Side chains at the interface of a minibinder and a MarR-type protein

An arginine projecting from a helix, close to a threonine, a proline and a leucine, was the landmark of this site on the target, an HTH marR-type domain-containing protein.

Target sequence: MTASDDLLRLENQLCFALVTAARNVVALYRPILEPLGLTHPQYLVMLALWERSPRTLNDLAIDLAMEPATASPLVKRLETEGLVVRQRSSEDERRLEITLTPAGTALRDRAVDVPHQVMAAVGMGVDEIAALRDGLGPFAGRRPDLG

Starting minibinder, 80 residues: GLSPETVELVDRIAESAFAEFLDENGNLKSTKDDDFFYFLDNAVMEAEPLLYSLGVEGEGEAVEYFQSLLEKFREERLAQ

Predicted starting complex, target first:
Amino acid sequence: MTASDDLLRLENQLCFALVTAARNVVALYRPILEPLGLTHPQYLVMLALWERSPRTLNDLAIDLAMEPATASPLVKRLETEGLVVRQRSSEDERRLEITLTPAGTALRDRAVDVPHQVMAAVGMGVDEIAALRDGLGPFAGRRPDLG
Amino acid sequence: GLSPETVELVDRIAESAFAEFLDENGNLKSTKDDDFFYFLDNAVMEAEPLLYSLGVEGEGEAVEYFQSLLEKFREERLAQ
């Protein structure tokens, strides 16, 4: 067995580890988010809007590391559910602004327990999760700098 | 407009993704809208970086097409 054979083992592949971990972690959110009526990507949208609203679709997409085309249908369904409103910006009619409704704002109070439920499900405290997230920093965002 | 090569590629990726929502017999794992939207939102979010890594031009249009294919595949199964 050679060193190059070890490098090609599936268990040693960072890409495999990240893809499988991401899928497993997202799956943990489903039973937690279901009572809130949110899919996981919709939850990410709501997190961004709870931090700052109103926002344009493009600014939201950038913050979520998504194309606007990926974010747009998430927002449309959130609007159908009564959690957000989409309207053209008064300053630039070509830009959509997304604003929380009273129901969307109130949902945050119910969502404050989501991080605690996730921590319990993975068996990790806030410091352990932060350390793991920081370790992923080189690969975070849409176009990570791998230099 | 998407090139024919891109359409063929997105078709294959959508078929592969939709298979995860089917049981062993090719039937939908669930007919409930909430289950499909959970699958759909995750599938679309996963497809975007894959399409980028494959060098697909018109990523926004390709993502929209991908989503429309998954919706179409579901509607075809519901109509049976």

The binder's second helix faced that arginine, Arg77, and its neighbours, while its third helix lay against target Ala69 and Pro73. All structures and outcomes here came from computation, and none from an assay.

1. Given Asp34Ala/Tyr38Trp/Leu54Arg, the mutant was expected to far surpass the start in binding the target, and it became the running best. Binder Trp38 gave up tyrosine's hydrogen bond to the target's Val26 backbone but spread across Val26, Tyr29, Leu33 and His40, besides Arg30 and Thr39. Binder positions 34 and 54 made little or no contact, so the larger ring was the likeliest cause, though it was not tested alone.

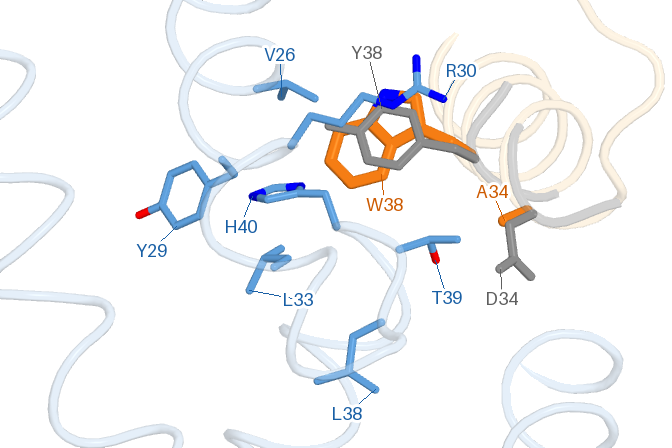
Tyr38Trp and Asp34Ala, with old side chains gray, new ones orange, and target residues including Val26, Tyr29, Arg30 and His40 blue. Dashes in these pictures mark polar contacts in a single prediction; the discussion ignores those that don't recur across predictions.

2. With Asp41Leu/Met45Leu, predicted binding suffered greatly, and no reliable bound arrangement emerged. Binder Asp41 had hydrogen-bonded to target Thr39 and formed a salt bridge with Arg77, neither of which leucine can do. Binder Met45 had rested on target Pro41 and Met66, so either substitution could have contributed.

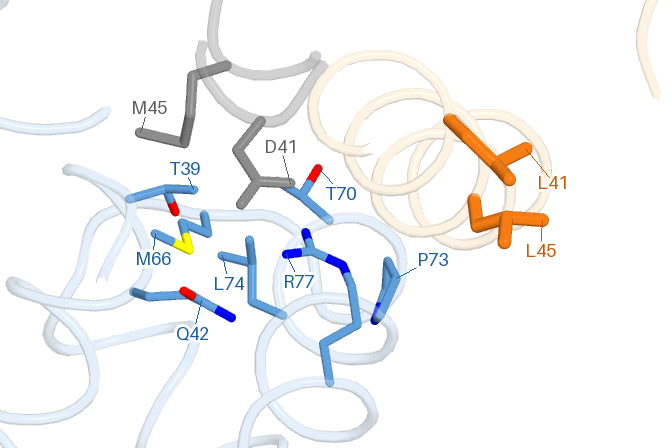
Asp41Leu/Met45Leu laid onto the earlier pose, near target Thr39, Met66 and Arg77.

3. Against the target, the Glu48Ser mutant was predicted to perform worse than the running best. Serine kept the hydrogen bond to target Thr70 but lost the one to the Glu67 backbone, along with packing on Met66 and Glu67. It was probably too short to reach that loop.

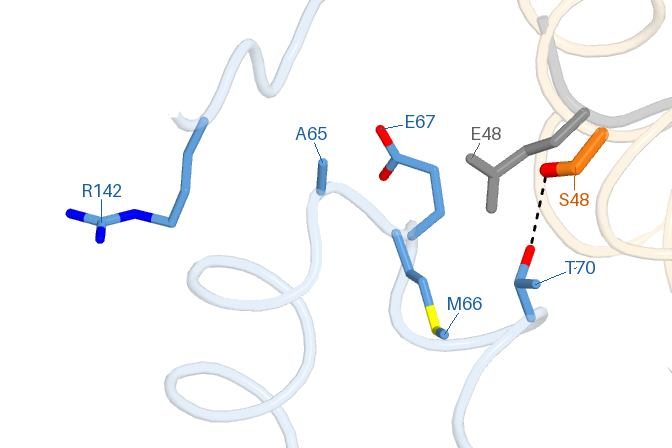
Glu48Ser with target Met66, Glu67 and Thr70.

4. Once Glu59Leu was made, the modelled interaction was strengthened, giving a new running best. On the binder's third helix, glutamate had sat near target Glu67; leucine packed against that residue, presumably relieving charge repulsion. Elsewhere, binder Glu46 paired with target Arg23, and binder Tyr52 gained hydrogen bonds to the target backbone at Pro144 and Leu146.

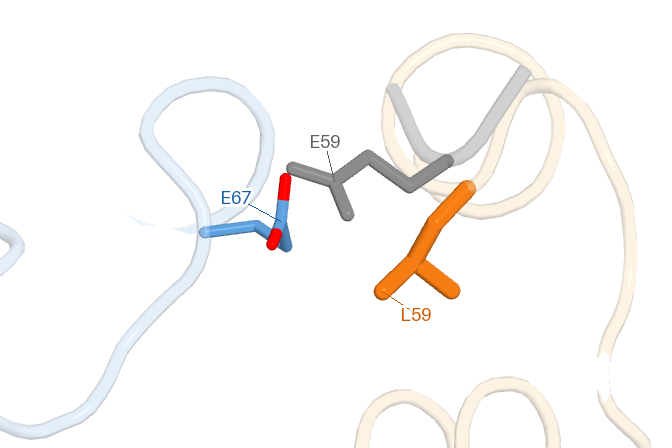
Glu59Leu beside target Glu67.

5. Asp41Gln was flagged by the prediction as probably far looser than the running best, and the binder could not be placed with confidence. Glutamine can still hydrogen-bond, but it is longer and uncharged, which likely suited target Thr39 and Arg77 poorly.

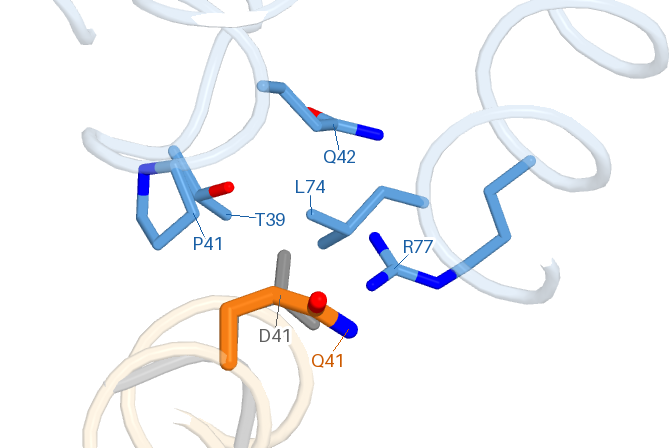
Asp41Gln laid onto the earlier pose, near target Thr39, Pro41 and Arg77.

6. Given Phe37Asp/Glu48Asp, the mutant was expected to roughly equal the running best in binding, and it was not kept. Binder Asp37 only grazed target Arg77, where phenylalanine had packed. Binder Asp48 retained glutamate's contacts with target Met66, Glu67 and Thr70 and added a salt bridge to Arg143, suggesting that a shorter acid could serve.

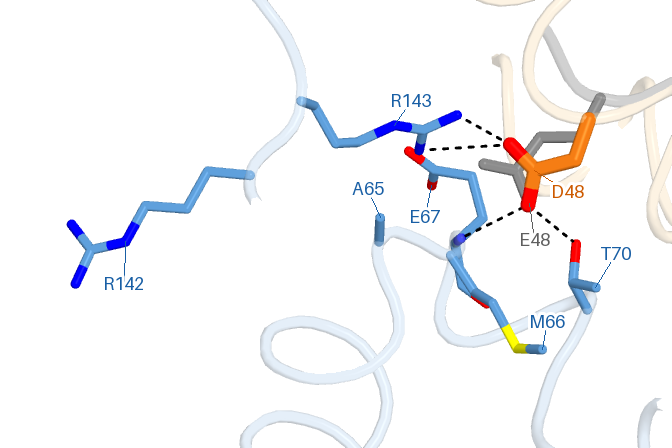
Glu48Asp with target Met66, Glu67, Thr70 and Arg143.

7. With Phe37Gln/Gly60Asn, predicted binding suffered. Binder Gln37 added a hydrogen bond to target Arg77, and binder Asn60 bonded to target Glu67 and the Ala69 backbone, which glycine had scarcely reached. Binder Tyr52 lost its bond to target Leu146, but the contacts did not clearly explain the decline.

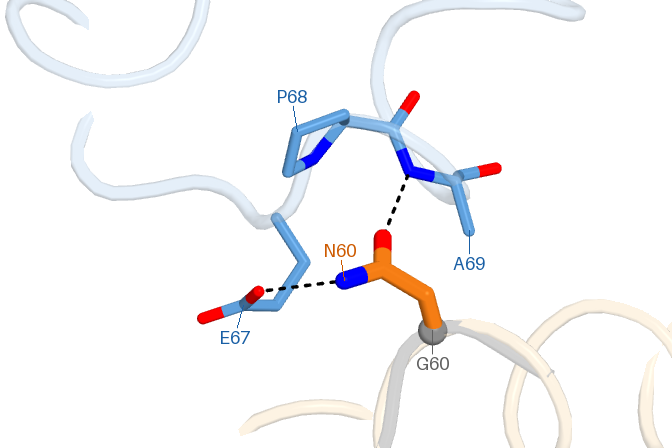
Gly60Asn with target Glu67, Pro68 and Ala69.

8. Against the target, Phe37Asp/Trp38Asp/Asn42Val was predicted to perform far worse than the running best. Binder Asp38 paired with target Arg77 but kept only Thr39 of tryptophan's packing partners, and binder Asp35 lost its salt bridge to target Arg30. New contacts, from binder Asp37 to target Arg77 and binder Val42 to target Pro41, apparently could not compensate.

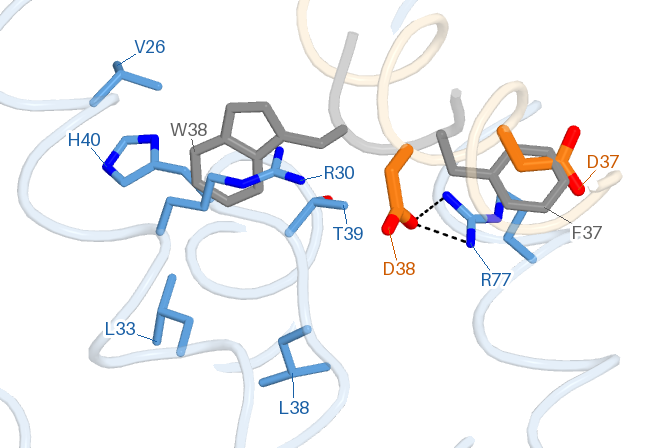
Trp38Asp and Phe37Asp with target Val26, Arg30, Thr39 and Arg77.

9. Once Trp38Gln/Glu46Trp was made, the modelled interaction was severely undermined. Binder Gln38 covered only target Arg30 and Thr39, while binder Trp46 exchanged a salt bridge with target Arg23 for packing on Ala22 and Arg23. Losing either the broad ring or the charge pair could have mattered.

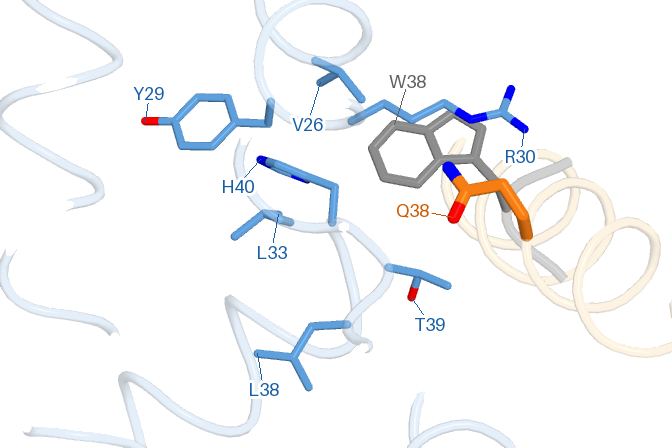
Trp38Gln with target Val26, Tyr29, Arg30 and Thr39.

10. Tyr52Lys was flagged as probably much looser than the running best, with no dependable complex predicted. Tyrosine had lain against target Leu146 and hydrogen-bonded to the nearby backbone. A flexible cation may have been a poor replacement for that ring near target Arg142 and Arg143.

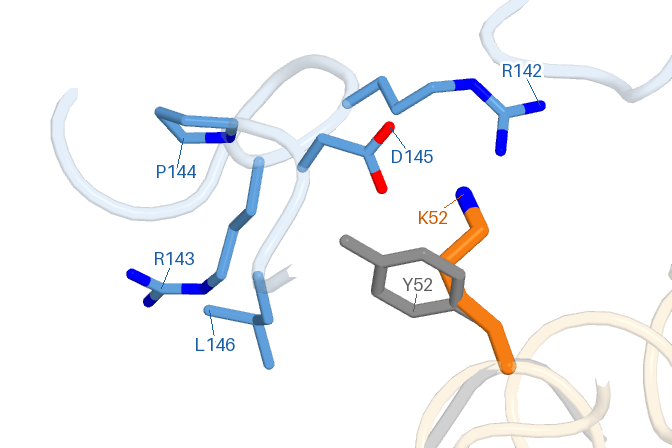
Tyr52Lys laid onto the earlier pose, near target Arg142, Arg143, Pro144 and Leu146.

11. Given Asp41Asn/Tyr52Arg, the mutant was expected to fall far short of the running best in binding, and its placement was uncertain. Asparagine kept aspartate's size without the charge that had paired with target Arg77, while arginine displaced the ring beside target Leu146. Their effects could not be separated.

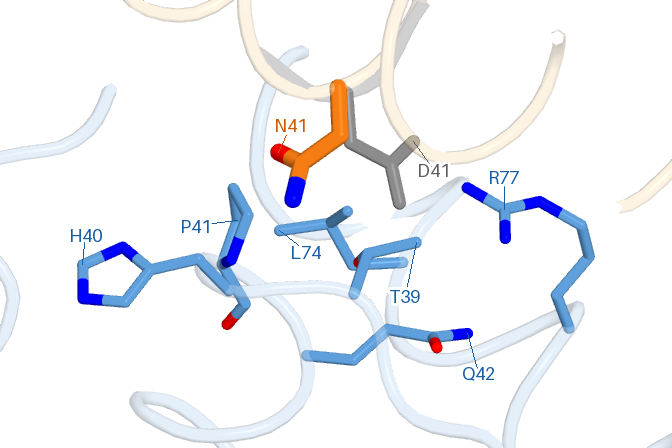
Asp41Asn laid onto the earlier pose, near target Thr39, Pro41 and Arg77.

12. With Phe37Asp/Val63Ile, predicted binding was essentially unaffected, and the running best stood. Binder Asp37 still touched target Arg77, and binder Ile63 kept target Ala69 while trading Thr70 for Glu67. Binder Tyr52's hydrogen bonds and Glu46's salt bridge disappeared, suggesting that they were dispensable.

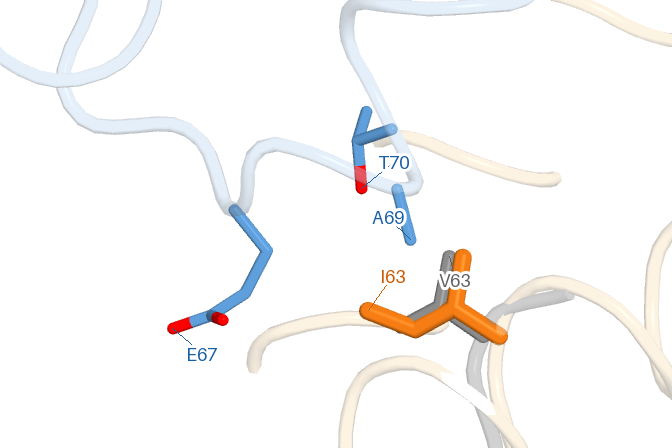
Val63Ile with target Glu67, Ala69 and Thr70.

13. Against the target, Phe37Asp/Tyr52His was computed to perform much worse than the running best. Binder His52 still rested on target Leu146 but made no backbone hydrogen bonds, and binder Asp37 only brushed target Arg77. Since Phe37Asp had been tolerated in mutants 6 and 12, histidine was the likelier cause. The missing bonds alone could not explain it, as mutant 12 lacked them too.

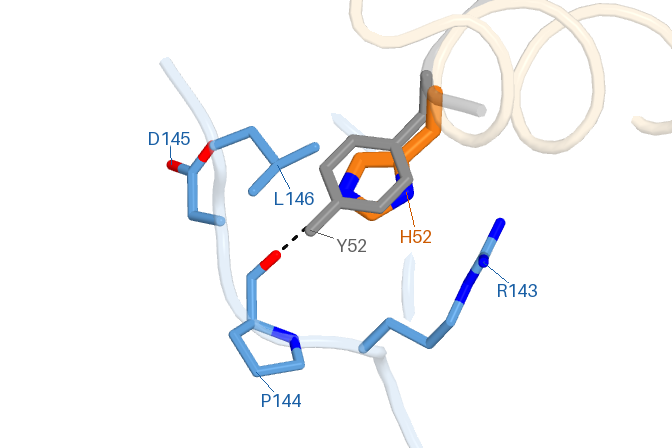
Tyr52His with target Arg143, Pro144 and Leu146.

14. Once Leu40Phe/Arg54Leu was made, the modelled interaction was strengthened, and this mutant became the running best. Binder Phe40 just reached target Arg77, where leucine had made no lasting contact, and binder position 54, a leucine again, stayed clear of the target. Binder Gln67 left target Pro73 to hydrogen-bond with the Ala69 backbone, while binder Tyr52 lost its hydrogen bonds. These contacts offered no clear reason for the gain.

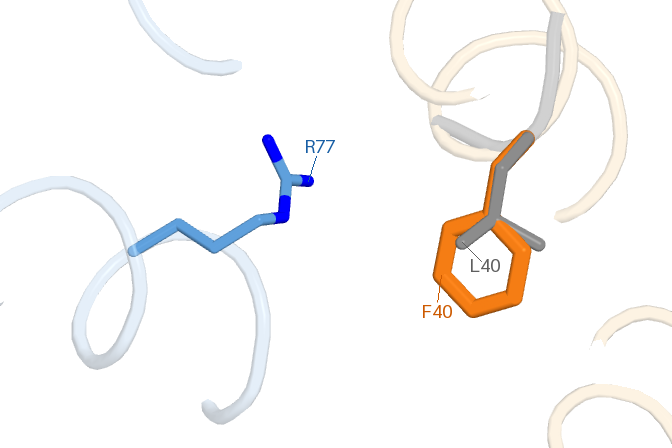
Leu40Phe beside target Arg77.

15. Asp41Thr was flagged in the prediction as probably far looser than the running best, with no trustworthy pose. Threonine is small and polar, but it is branched and neutral, so the result again pointed to a need for the carboxylate between target Thr39 and Arg77.

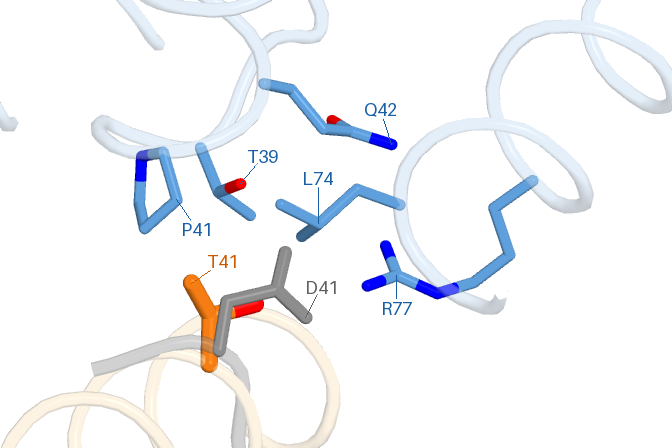
Asp41Thr laid onto the earlier pose, near target Thr39, Leu74 and Arg77.

16. Given Trp38Phe/Val44Leu/Gly60Met, binding was expected to fall far short of the running best, and no convincing complex was found. The binder's ring over target Val26 and Tyr29 shrank, while its side chains facing target Thr70, Glu67 and Ala69 grew. Lost coverage and crowding were both plausible.

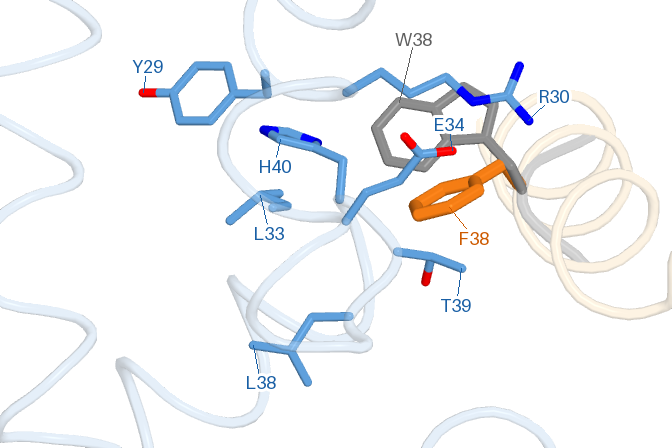
Trp38Phe laid onto the earlier pose, near target Tyr29, Arg30 and His40.

17. With Val63Ser/Gln67Val, predicted binding suffered. Binder Ser63 hardly met target Ala69, on which valine had packed, and binder Val67 touched target Pro73 instead of bonding to the Ala69 backbone. Binder Glu64 also lost contact there, suggesting a looser hold by the third helix.

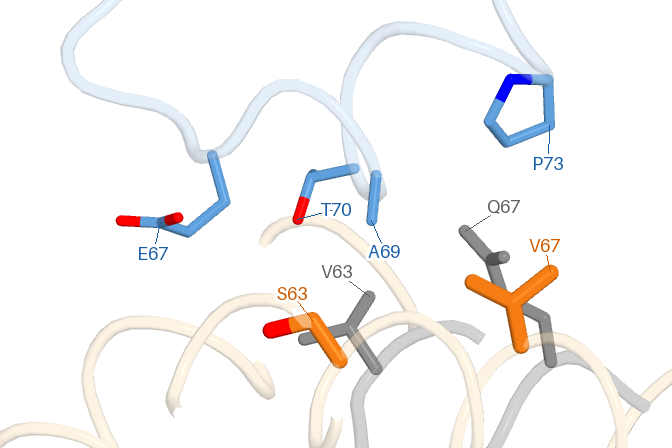
Gln67Val and Val63Ser with target Ala69, Thr70 and Pro73.

18. Against the target, the Asp35Trp mutant was predicted to perform worse than the running best. Tryptophan lay on target Arg30 and removed a like charge near target Glu34, but this apparently did not repay the lost salt bridge to Arg30.

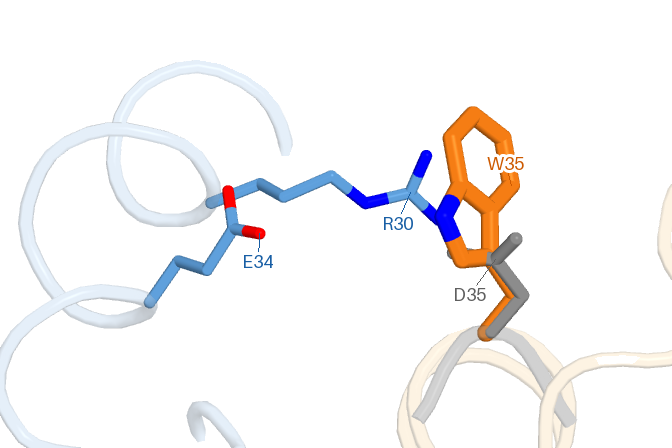
Asp35Trp with target Arg30 and Glu34.

The best design overall was mutant 14, which differed from the start by Asp34Ala/Tyr38Trp/Leu40Phe/Glu59Leu. It was predicted to bind far better than the start, through a confidently modelled interface.

Final sequence: GLSPETVELVDRIAESAFAEFLDENGNLKSTKDADFFWFFDNAVMEAEPLLYSLGVEGLGEAVEYFQSLLEKFREERLAQ

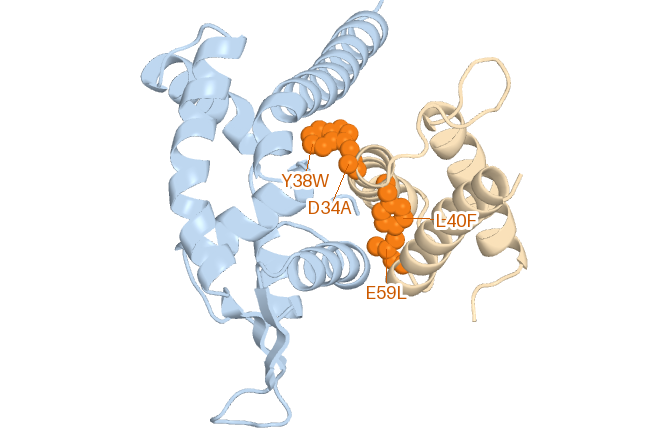
The final complex, with the target pale blue, the binder pale orange and side chains differing from the start as orange spheres.

The predictions favored a binder anchored through its second helix, with aspartate at position 41 between target Thr39 and Arg77, and tryptophan at 38 across target Val26, Tyr29, Arg30 and His40. They also favored acids at binder positions 35 and 48, facing target Arg30 and the Met66 to Thr70 stretch respectively, and tyrosine at 52, whose role remained unclear. On the binder's third helix, they preferred leucine to glutamate at 59, and probably a branched nonpolar residue at 63 with glutamine at 67 beside target Ala69. Binder position 37 appeared more forgiving. The binder changes they disfavored were neutral residues at 41, lysine at 52, serine at 48, tryptophan at 35 and, though tested only in combinations, smaller side chains at 38.